Student: The target is ATP synthase epsilon chain, with this sequence: MARQIHVEVVAVEEAIWAGDADMLVARTTEGELGVLAGHAPLLGQLKEPSEVRVKRPEGDLAWEVAGGFLSVGADGVTVLAESAQPTEPSR

The starting binder is: SNESPEERLKRIQKKVFEKGKRFFREVVALQAKENPTVEETEDAIKRTKKLIKLLAKYQMKKLEAFFKKLLNHLNMFLEYVKALAAQ

In silico complex, binder last:
């Protein structure tokens, strides 16, 4: 079974989403980034605005993020944002 | 006066959040330096710890947790920088 990475998406004093994923995809000021399990530690500033996507077997999720930051560490990846609005998946 | 205690807290929280954003950018810049020093990295750790205490004081638990993760990252980065300095 492929290893998953723990993801947290948080806004100022609001937990937007947390869960396990196959990959997190984001766009930083340094370029597009895919984060898998075992990814090296990284800190980044997200482009404004940008989409953060989480790829999962049960279905992908995405948010439009403003004022965002990314931290990749041993515990997984955390996105901190001023705002995060779900990108509309079809119902 | 002009401001309720609740309004004051939110105003302070916004100021603390902006301070955190500026500081995070400084840490990203430090990480990207060609020749980061142990002193610079230890200063960043000290400032992160102070920010964590400030976040706790103003009940900003989500940001506090985020900056605790940043602190872990900086501790690992310090070990890297120490190894460079020892070469």
């Amino acid at each position: 079974m492929a290893r998953q990475i723990h993801v947290e998406v948080v806004a100022v004093e609001e937990a937007i989403w947390a869960g396990d994923a196959d990959m997190l995809v984001a766009r930083t000021t340094e370029g597009e980034l895919g984060v898998l399990a075992g990814h090296a530690p990284l800190l980044g500033q997200l482009k404004e605005p940008s989409e953060v996507r989480v790829k999962r077997p049960e279905g992908d999720l995405a948010w439009e993020v403003a004022g965002g930051f990314l931290s990749v560490g041993a515990d997984g990846v955390t996105v901190l944002a001023e705002s995060a609005q779900p990108t509309e998946p079809s119902r | 006066s002009n401001e309720s205690p609740e309004e004051r807290l939110k105003r302070i929280q916004k100021k603390v959040f902006e301070k955190g954003k500026r500081f995070f950018r400084e840490v990203v810049a430090l990480q990207a330096k060609e020749n980061p020093t142990v002193e610079e990295t230890e200063d960043a750790i000290k400032r992160t710890k102070k920010l964590i205490k400030l976040l706790a004081k103003y009940q900003m638990k989500k940001l506090e947790a985020f900056f605790k993760k940043l602190l872990n990252h900086l501790n690992m980065f310090l070990e890297y920088v120490k190894a460079l300095a020892a070469q």

Tutor: All the structures and outcomes here are computed predictions, with no experiment behind them.

Student: The first design has K21->I and F24->W. Binder K21 touches target F69 and forms a salt bridge with E82, while binder F24 rests on target L43, G44 and F69. Is the predicted effect on affinity positive, negative, or null?

Tutor: Strongly negative. No reliable binding pose emerges. Losing the charge pair and enlarging the ring could both contribute, but their effects can't be separated here.

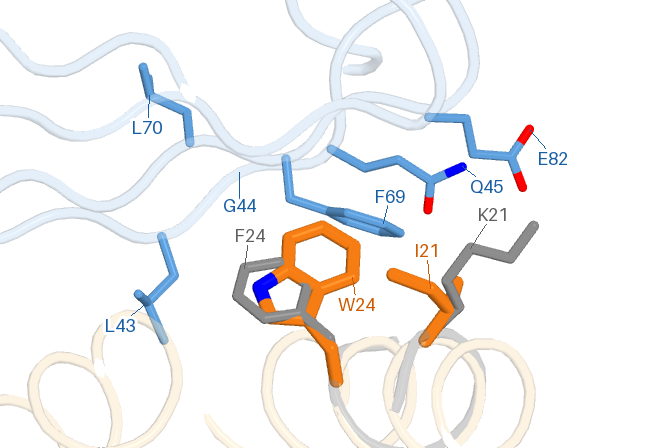
K21->I and F24->W laid onto the earlier pose, with old side chains gray, new ones orange, and target residues including L43, F69 and E82 blue. Each close-up shows one of several predicted models, with close polar atoms joined by dashes; the text counts only contacts that most of the models share.

Student: Estimate whether F24->S alone, removing that ring, improves, impairs, or maintains binding.

Tutor: Likely impairs. Serine keeps target F69 but loses L43 and G44, probably because it is too small and polar to cover this hydrophobic patch.

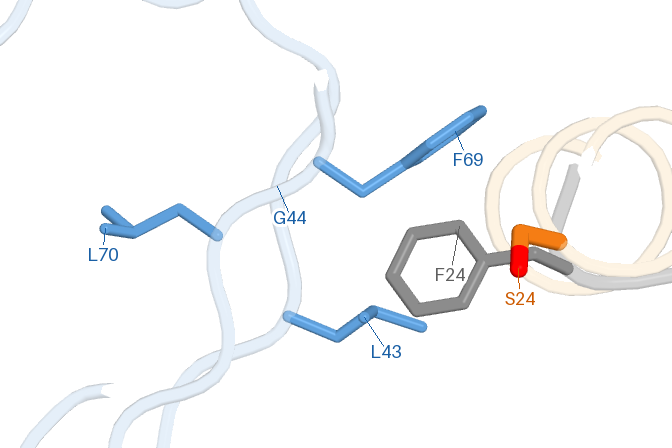
F24->S beside target L43, G44 and F69.

Student: Binder Q59 grazes target E13, and binder L70 leans on target L43. Tell me plainly whether Q59->M with L70->R helps or harms.

Tutor: It harms predicted binding badly, leaving no dependable pose. A charge against the target's hydrophobic L43 is a plausible cause, though neither edit is tested alone.

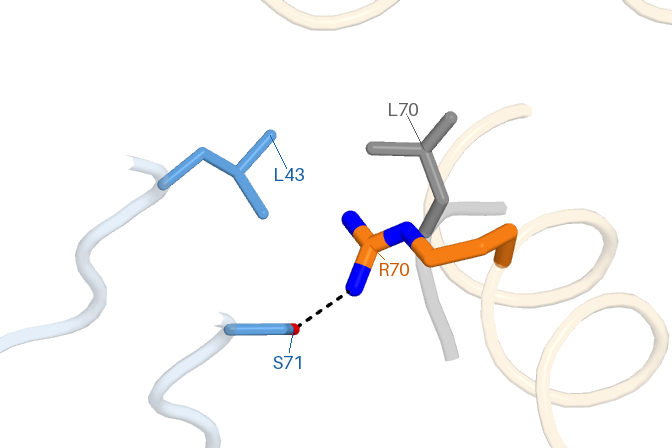
L70->R near target L43 and S71.

Student: F17, in the binder's first helix, touches target V12 and E82. Would you keep F17->L or drop it?

Tutor: Either way; predicted binding hardly shifts, so the start stays. Leucine loses target E82 but still meets V12, suggesting the ring is dispensable.

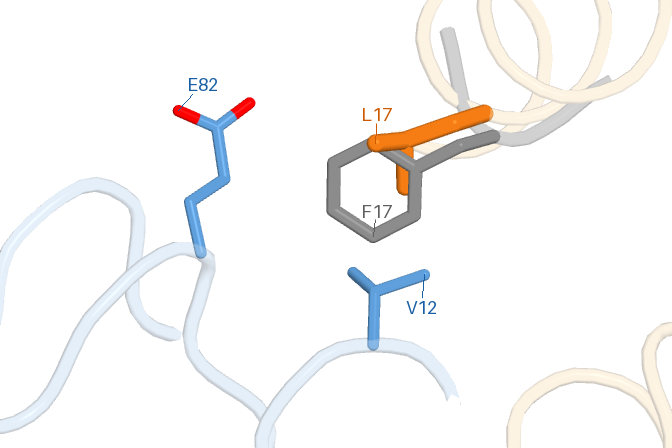
F17->L beside target V12 and E82.

Student: Does F17->P, at the same spot, bind less well than the best design so far?

Tutor: No, about as well, by prediction. The binder sits differently, with proline only brushing target E13. Proline usually disrupts helices, and the contacts don't explain why it is tolerated.

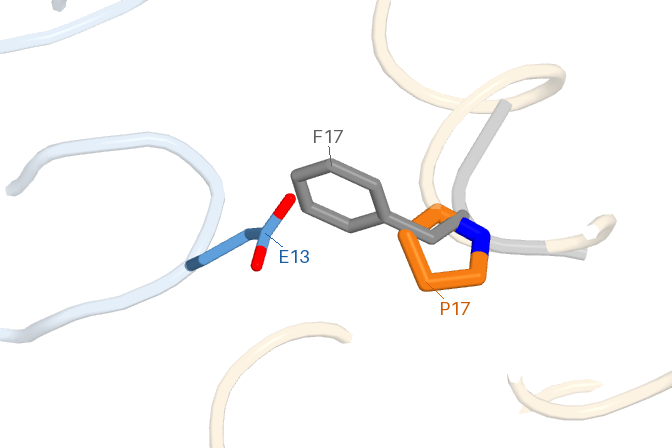
F17->P near target E13, with the old binder laid onto the new pose.

Student: Now F17->L comes with Q59->H, at the loop residue grazing target E13. Is the effect positive, negative, or null?

Tutor: Null, as modelled. Leucine touches target V12 and E82, and histidine still only skims E13, so little changes.

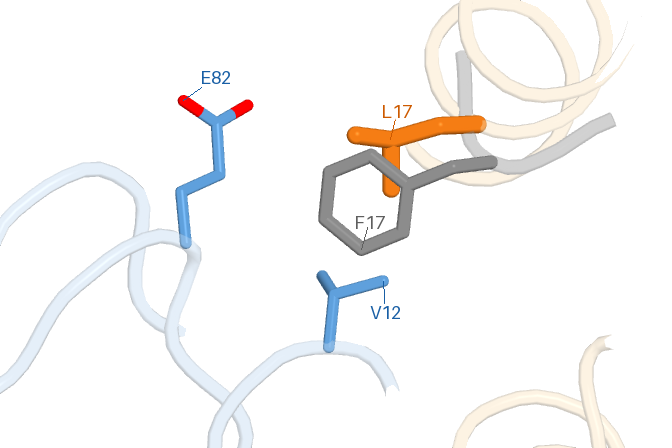
F17->L against target V12 and E82.

Student: H73, in the binder's third helix, lies against target P41, L42 and L43, next to the patch under binder F24. What is your estimate for F24->R with H73->R?

Tutor: Likely impairs binding severely, and no credible pose remains. Both edits bring long, charged side chains to largely nonpolar surface, so either could be responsible. The start is still the best design so far.

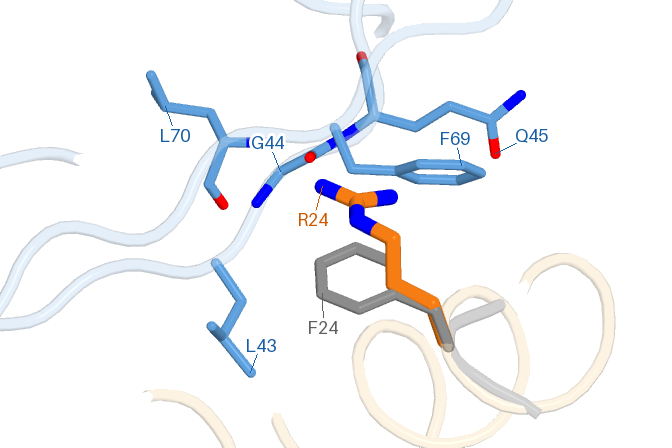
F24->R laid onto the earlier pose, near target L43, G44 and F69.

Student: Binder L63 touches target L80 and makes a backbone hydrogen bond to E13. Does L63->V help or harm?

Tutor: It helps greatly in the prediction, giving the best design so far. Valine contacts both V12 and L80 on the target, although binder residues 61 to 63 give up contacts with E13. The shorter, branched side chain probably fits this hydrophobic spot more snugly.

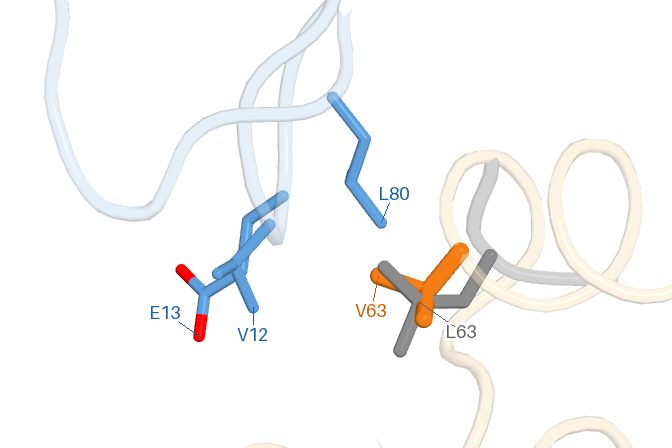
L63->V among target V12, E13 and L80.

Student: With V63 carried forward, binder F24 touches target L43, G44, Q45 and F69. Would you keep F24->W or drop it?

Tutor: Drop it; predicted binding suffers badly. Tryptophan retains target L43 and F69 and hydrogen-bonds to the G44 backbone, but binder H73 loses its hydrogen bonds to target S71 and the V72 backbone. The bigger ring may nudge the third helix out of place.

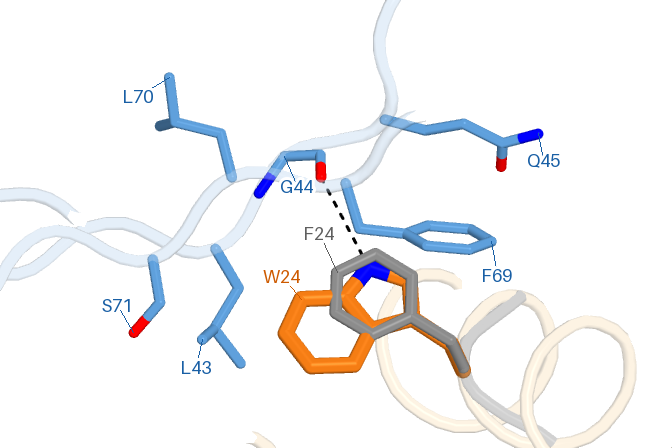
F24->W near target L43, G44, F69 and S71.

Student: Binder K62 lies along target V10 and A15. Does K62->I bind less well than the best design so far?

Tutor: No, it is predicted to bind better, and it carries forward. Isoleucine touches target V10 and E14. A branched hydrophobic side chain probably suits that valine better than a flexible lysine does.

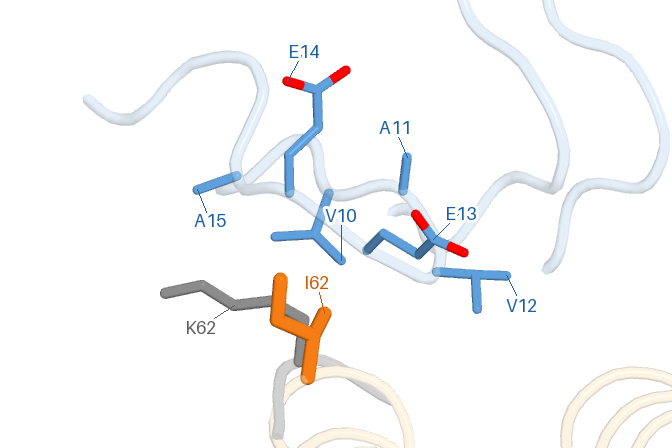
K62->I along target V10 to A15.

Student: Binder F23 has no lasting target contact, and binder V28 touches target L43. Is the effect of F23->L with V28->L positive, negative, or null?

Tutor: Positive for computed affinity, so both join the best design so far. L28 reaches target L43, G44 and Q45, while L23 still makes no lasting contact. The longer reach at 28 may explain the gain, but neither edit is isolated.

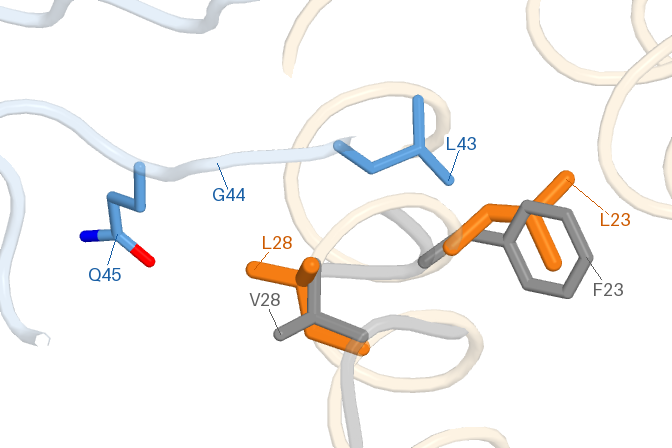
V28->L and F23->L, with target L43, G44 and Q45.

Student: Binder F24 and L28 now share target L43 and G44. Estimate whether F24->V with L28->K improves, impairs, or maintains binding.

Tutor: Likely impairs. V24 keeps target L43 and F69 but loses G44. K28 touches target L43 and G44, adding a salt bridge to E30 and a hydrogen bond to the L43 backbone, while binder H73 loses its bond to target V72. The new polar contacts apparently can't offset what the pair gives up.

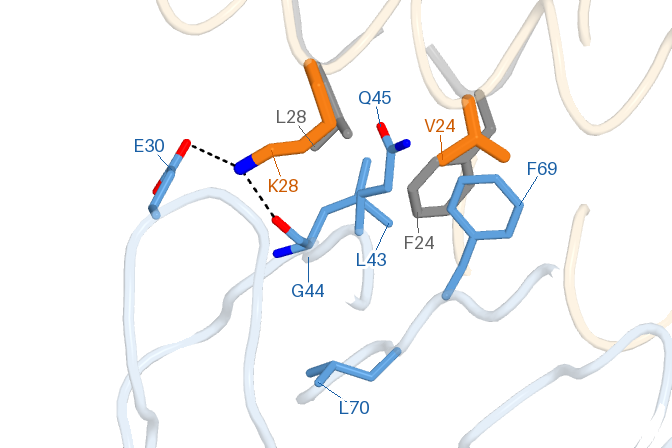
F24->V and L28->K near target E30, L43, G44 and F69.

Student: Binder K21 lies against target F69 and pairs with E82. Plainly, does K21->M help or harm?

Tutor: It harms modelled binding. Methionine preserves the contact with target F69 but loses E82, which suggests that lysine's charge matters as well as its hydrocarbon stem.

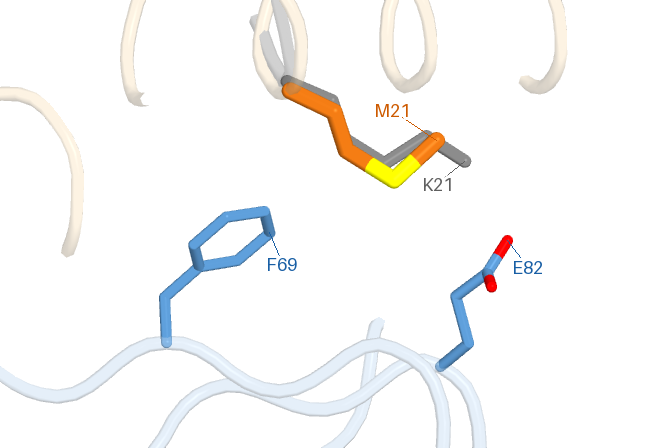
K21->M beside target F69 and E82.

Student: Binder K69 touches target S71 and T78 and forms a salt bridge with D75. Keep K69->V or drop it?

Tutor: Drop it; binding is expected to suffer greatly. Valine just grazes target S71, and binder F66 loses touch with target L70. Position 69 seems to need lysine's reach, its charge, or both.

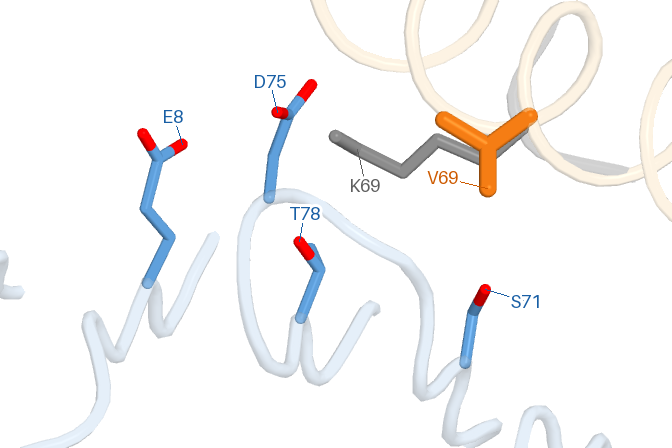
K69->V near target S71, D75 and T78.

Student: Binder F66 nestles among target F69, L70, S71, T78 and L80. Does F66->Y bind less well than the best design so far?

Tutor: Yes, less well, by prediction. Tyrosine keeps most of those neighbours but trades packing against target L70 for a hydrogen bond to its backbone. Taking the hydroxyl out of water may cost more than that bond returns.

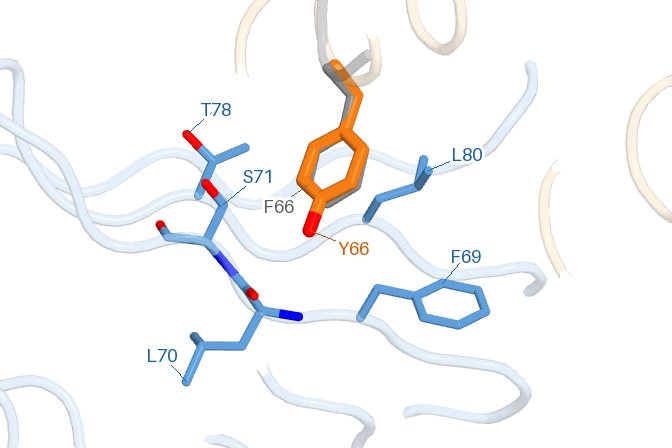
F66->Y among target F69, L70, S71, T78 and L80.

Student: Suppose F66->I comes with V63->L, undoing the valine against target V12 and L80. Positive, negative, or null?

Tutor: Strongly negative, as computed. Both new residues touch only target F69 and L80, and the binder shifts: its F17 gains contacts, but its L28 leaves target L43 and G44, and its K10 loses target E13. Leucine has already fared worse at 63, and removing the ring probably adds to the cost.

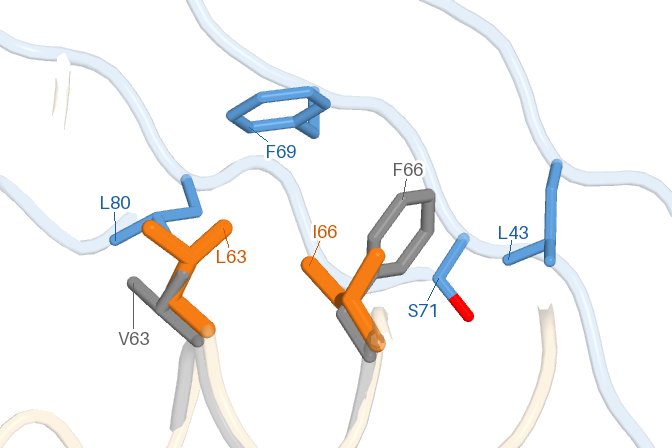
V63->L and F66->I near target F69 and L80, with the old binder laid onto the new pose.

Student: Binder I62 touches target V10 and E14. Estimate what the reversal I62->K does to binding.

Tutor: Likely impairs it. Lysine keeps only target V10, and binder K10 loses its salt bridge to target E13. This again suggests that hydrophobic packing serves position 62 better than charge, despite the nearby glutamates.

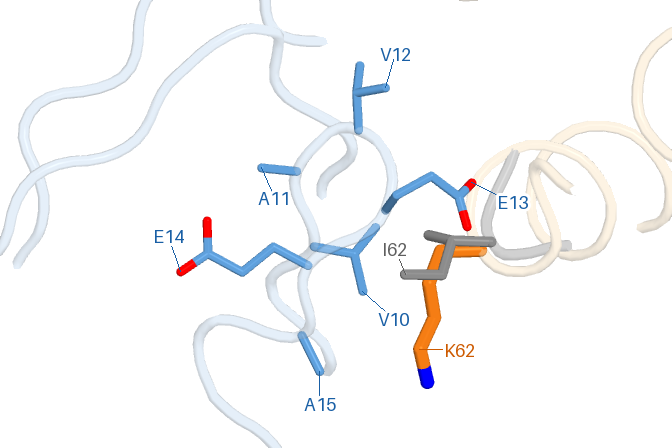
I62->K along target V10 to A15.

Student: Binder F24 still covers target L43, G44 and F69. Tell me whether F24->E helps or harms.

Tutor: It harms predicted binding. Glutamate reaches target L43 and F69 but misses G44, and its charge is probably a poor match for those nonpolar neighbours.

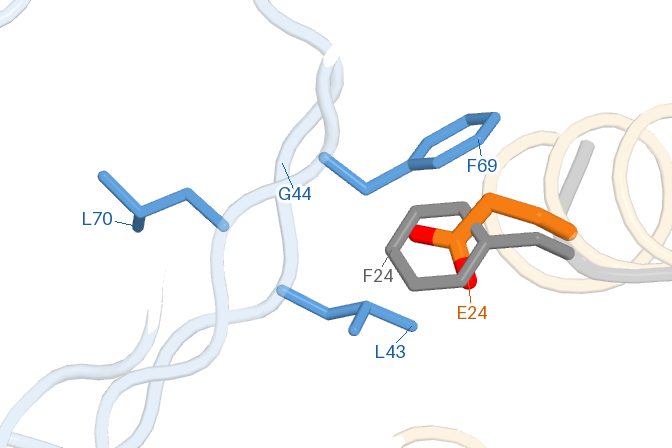
F24->E beside target L43, G44 and F69.

Student: Binder K10 has that salt bridge to target E13. Would you keep K10->Q or drop it?

Tutor: Either way; modelled binding is about the same, so K10 stays. Glutamine makes no persistent target contact, implying that this salt bridge contributes little.

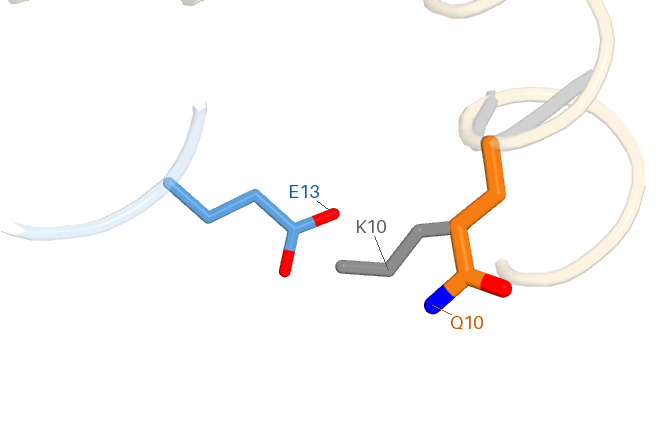
K10->Q near target E13.

Student: Which design is best overall?

Tutor: The one carrying F23->L, V28->L, K62->I and L63->V, which is predicted to bind far better than the start, with a confidently modelled interface. Its sequence is: SNESPEERLKRIQKKVFEKGKRLFREVLALQAKENPTVEETEDAIKRTKKLIKLLAKYQMKIVEAFFKKLLNHLNMFLEYVKALAAQ

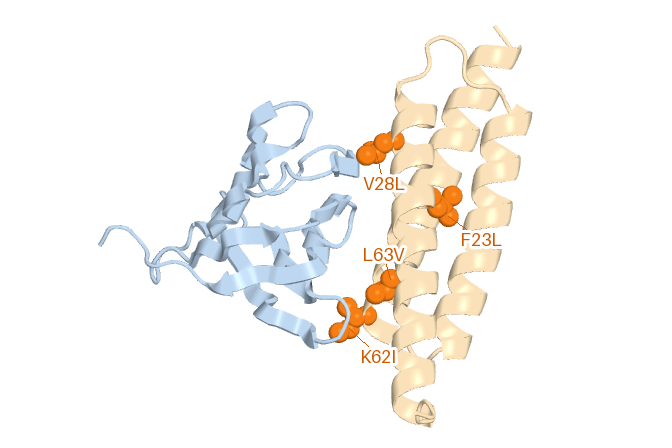
The final complex, with the target pale blue, the binder pale orange, and side chains that differ from the start as orange spheres.

Student: What does this target want from a binder?

Tutor: The predictions favor closely sized hydrophobic side chains laid across the target's strands by the binder's first and third helices. On the first, that means phenylalanine at 24 over target L43, G44 and F69, and leucine at 28, though that is tested only alongside L23. On the third, it means isoleucine at 62 against target V10, valine at 63 against V12 and L80, and phenylalanine at 66 beside F69, T78 and L80. They also favor lysines at 21 and 69, paired with target E82 and D75. Binder L70 and H73 look worth retaining, although the evidence comes from combined edits, while positions 10, 17 and 59 show some tolerance.

They disfavor shrinking, enlarging or charging position 24, adding a hydroxyl at 66, and removing the lysine at 21 or 69. Here, a new hydrogen bond or salt bridge tends not to rescue predicted binding when it comes at the expense of hydrophobic fit.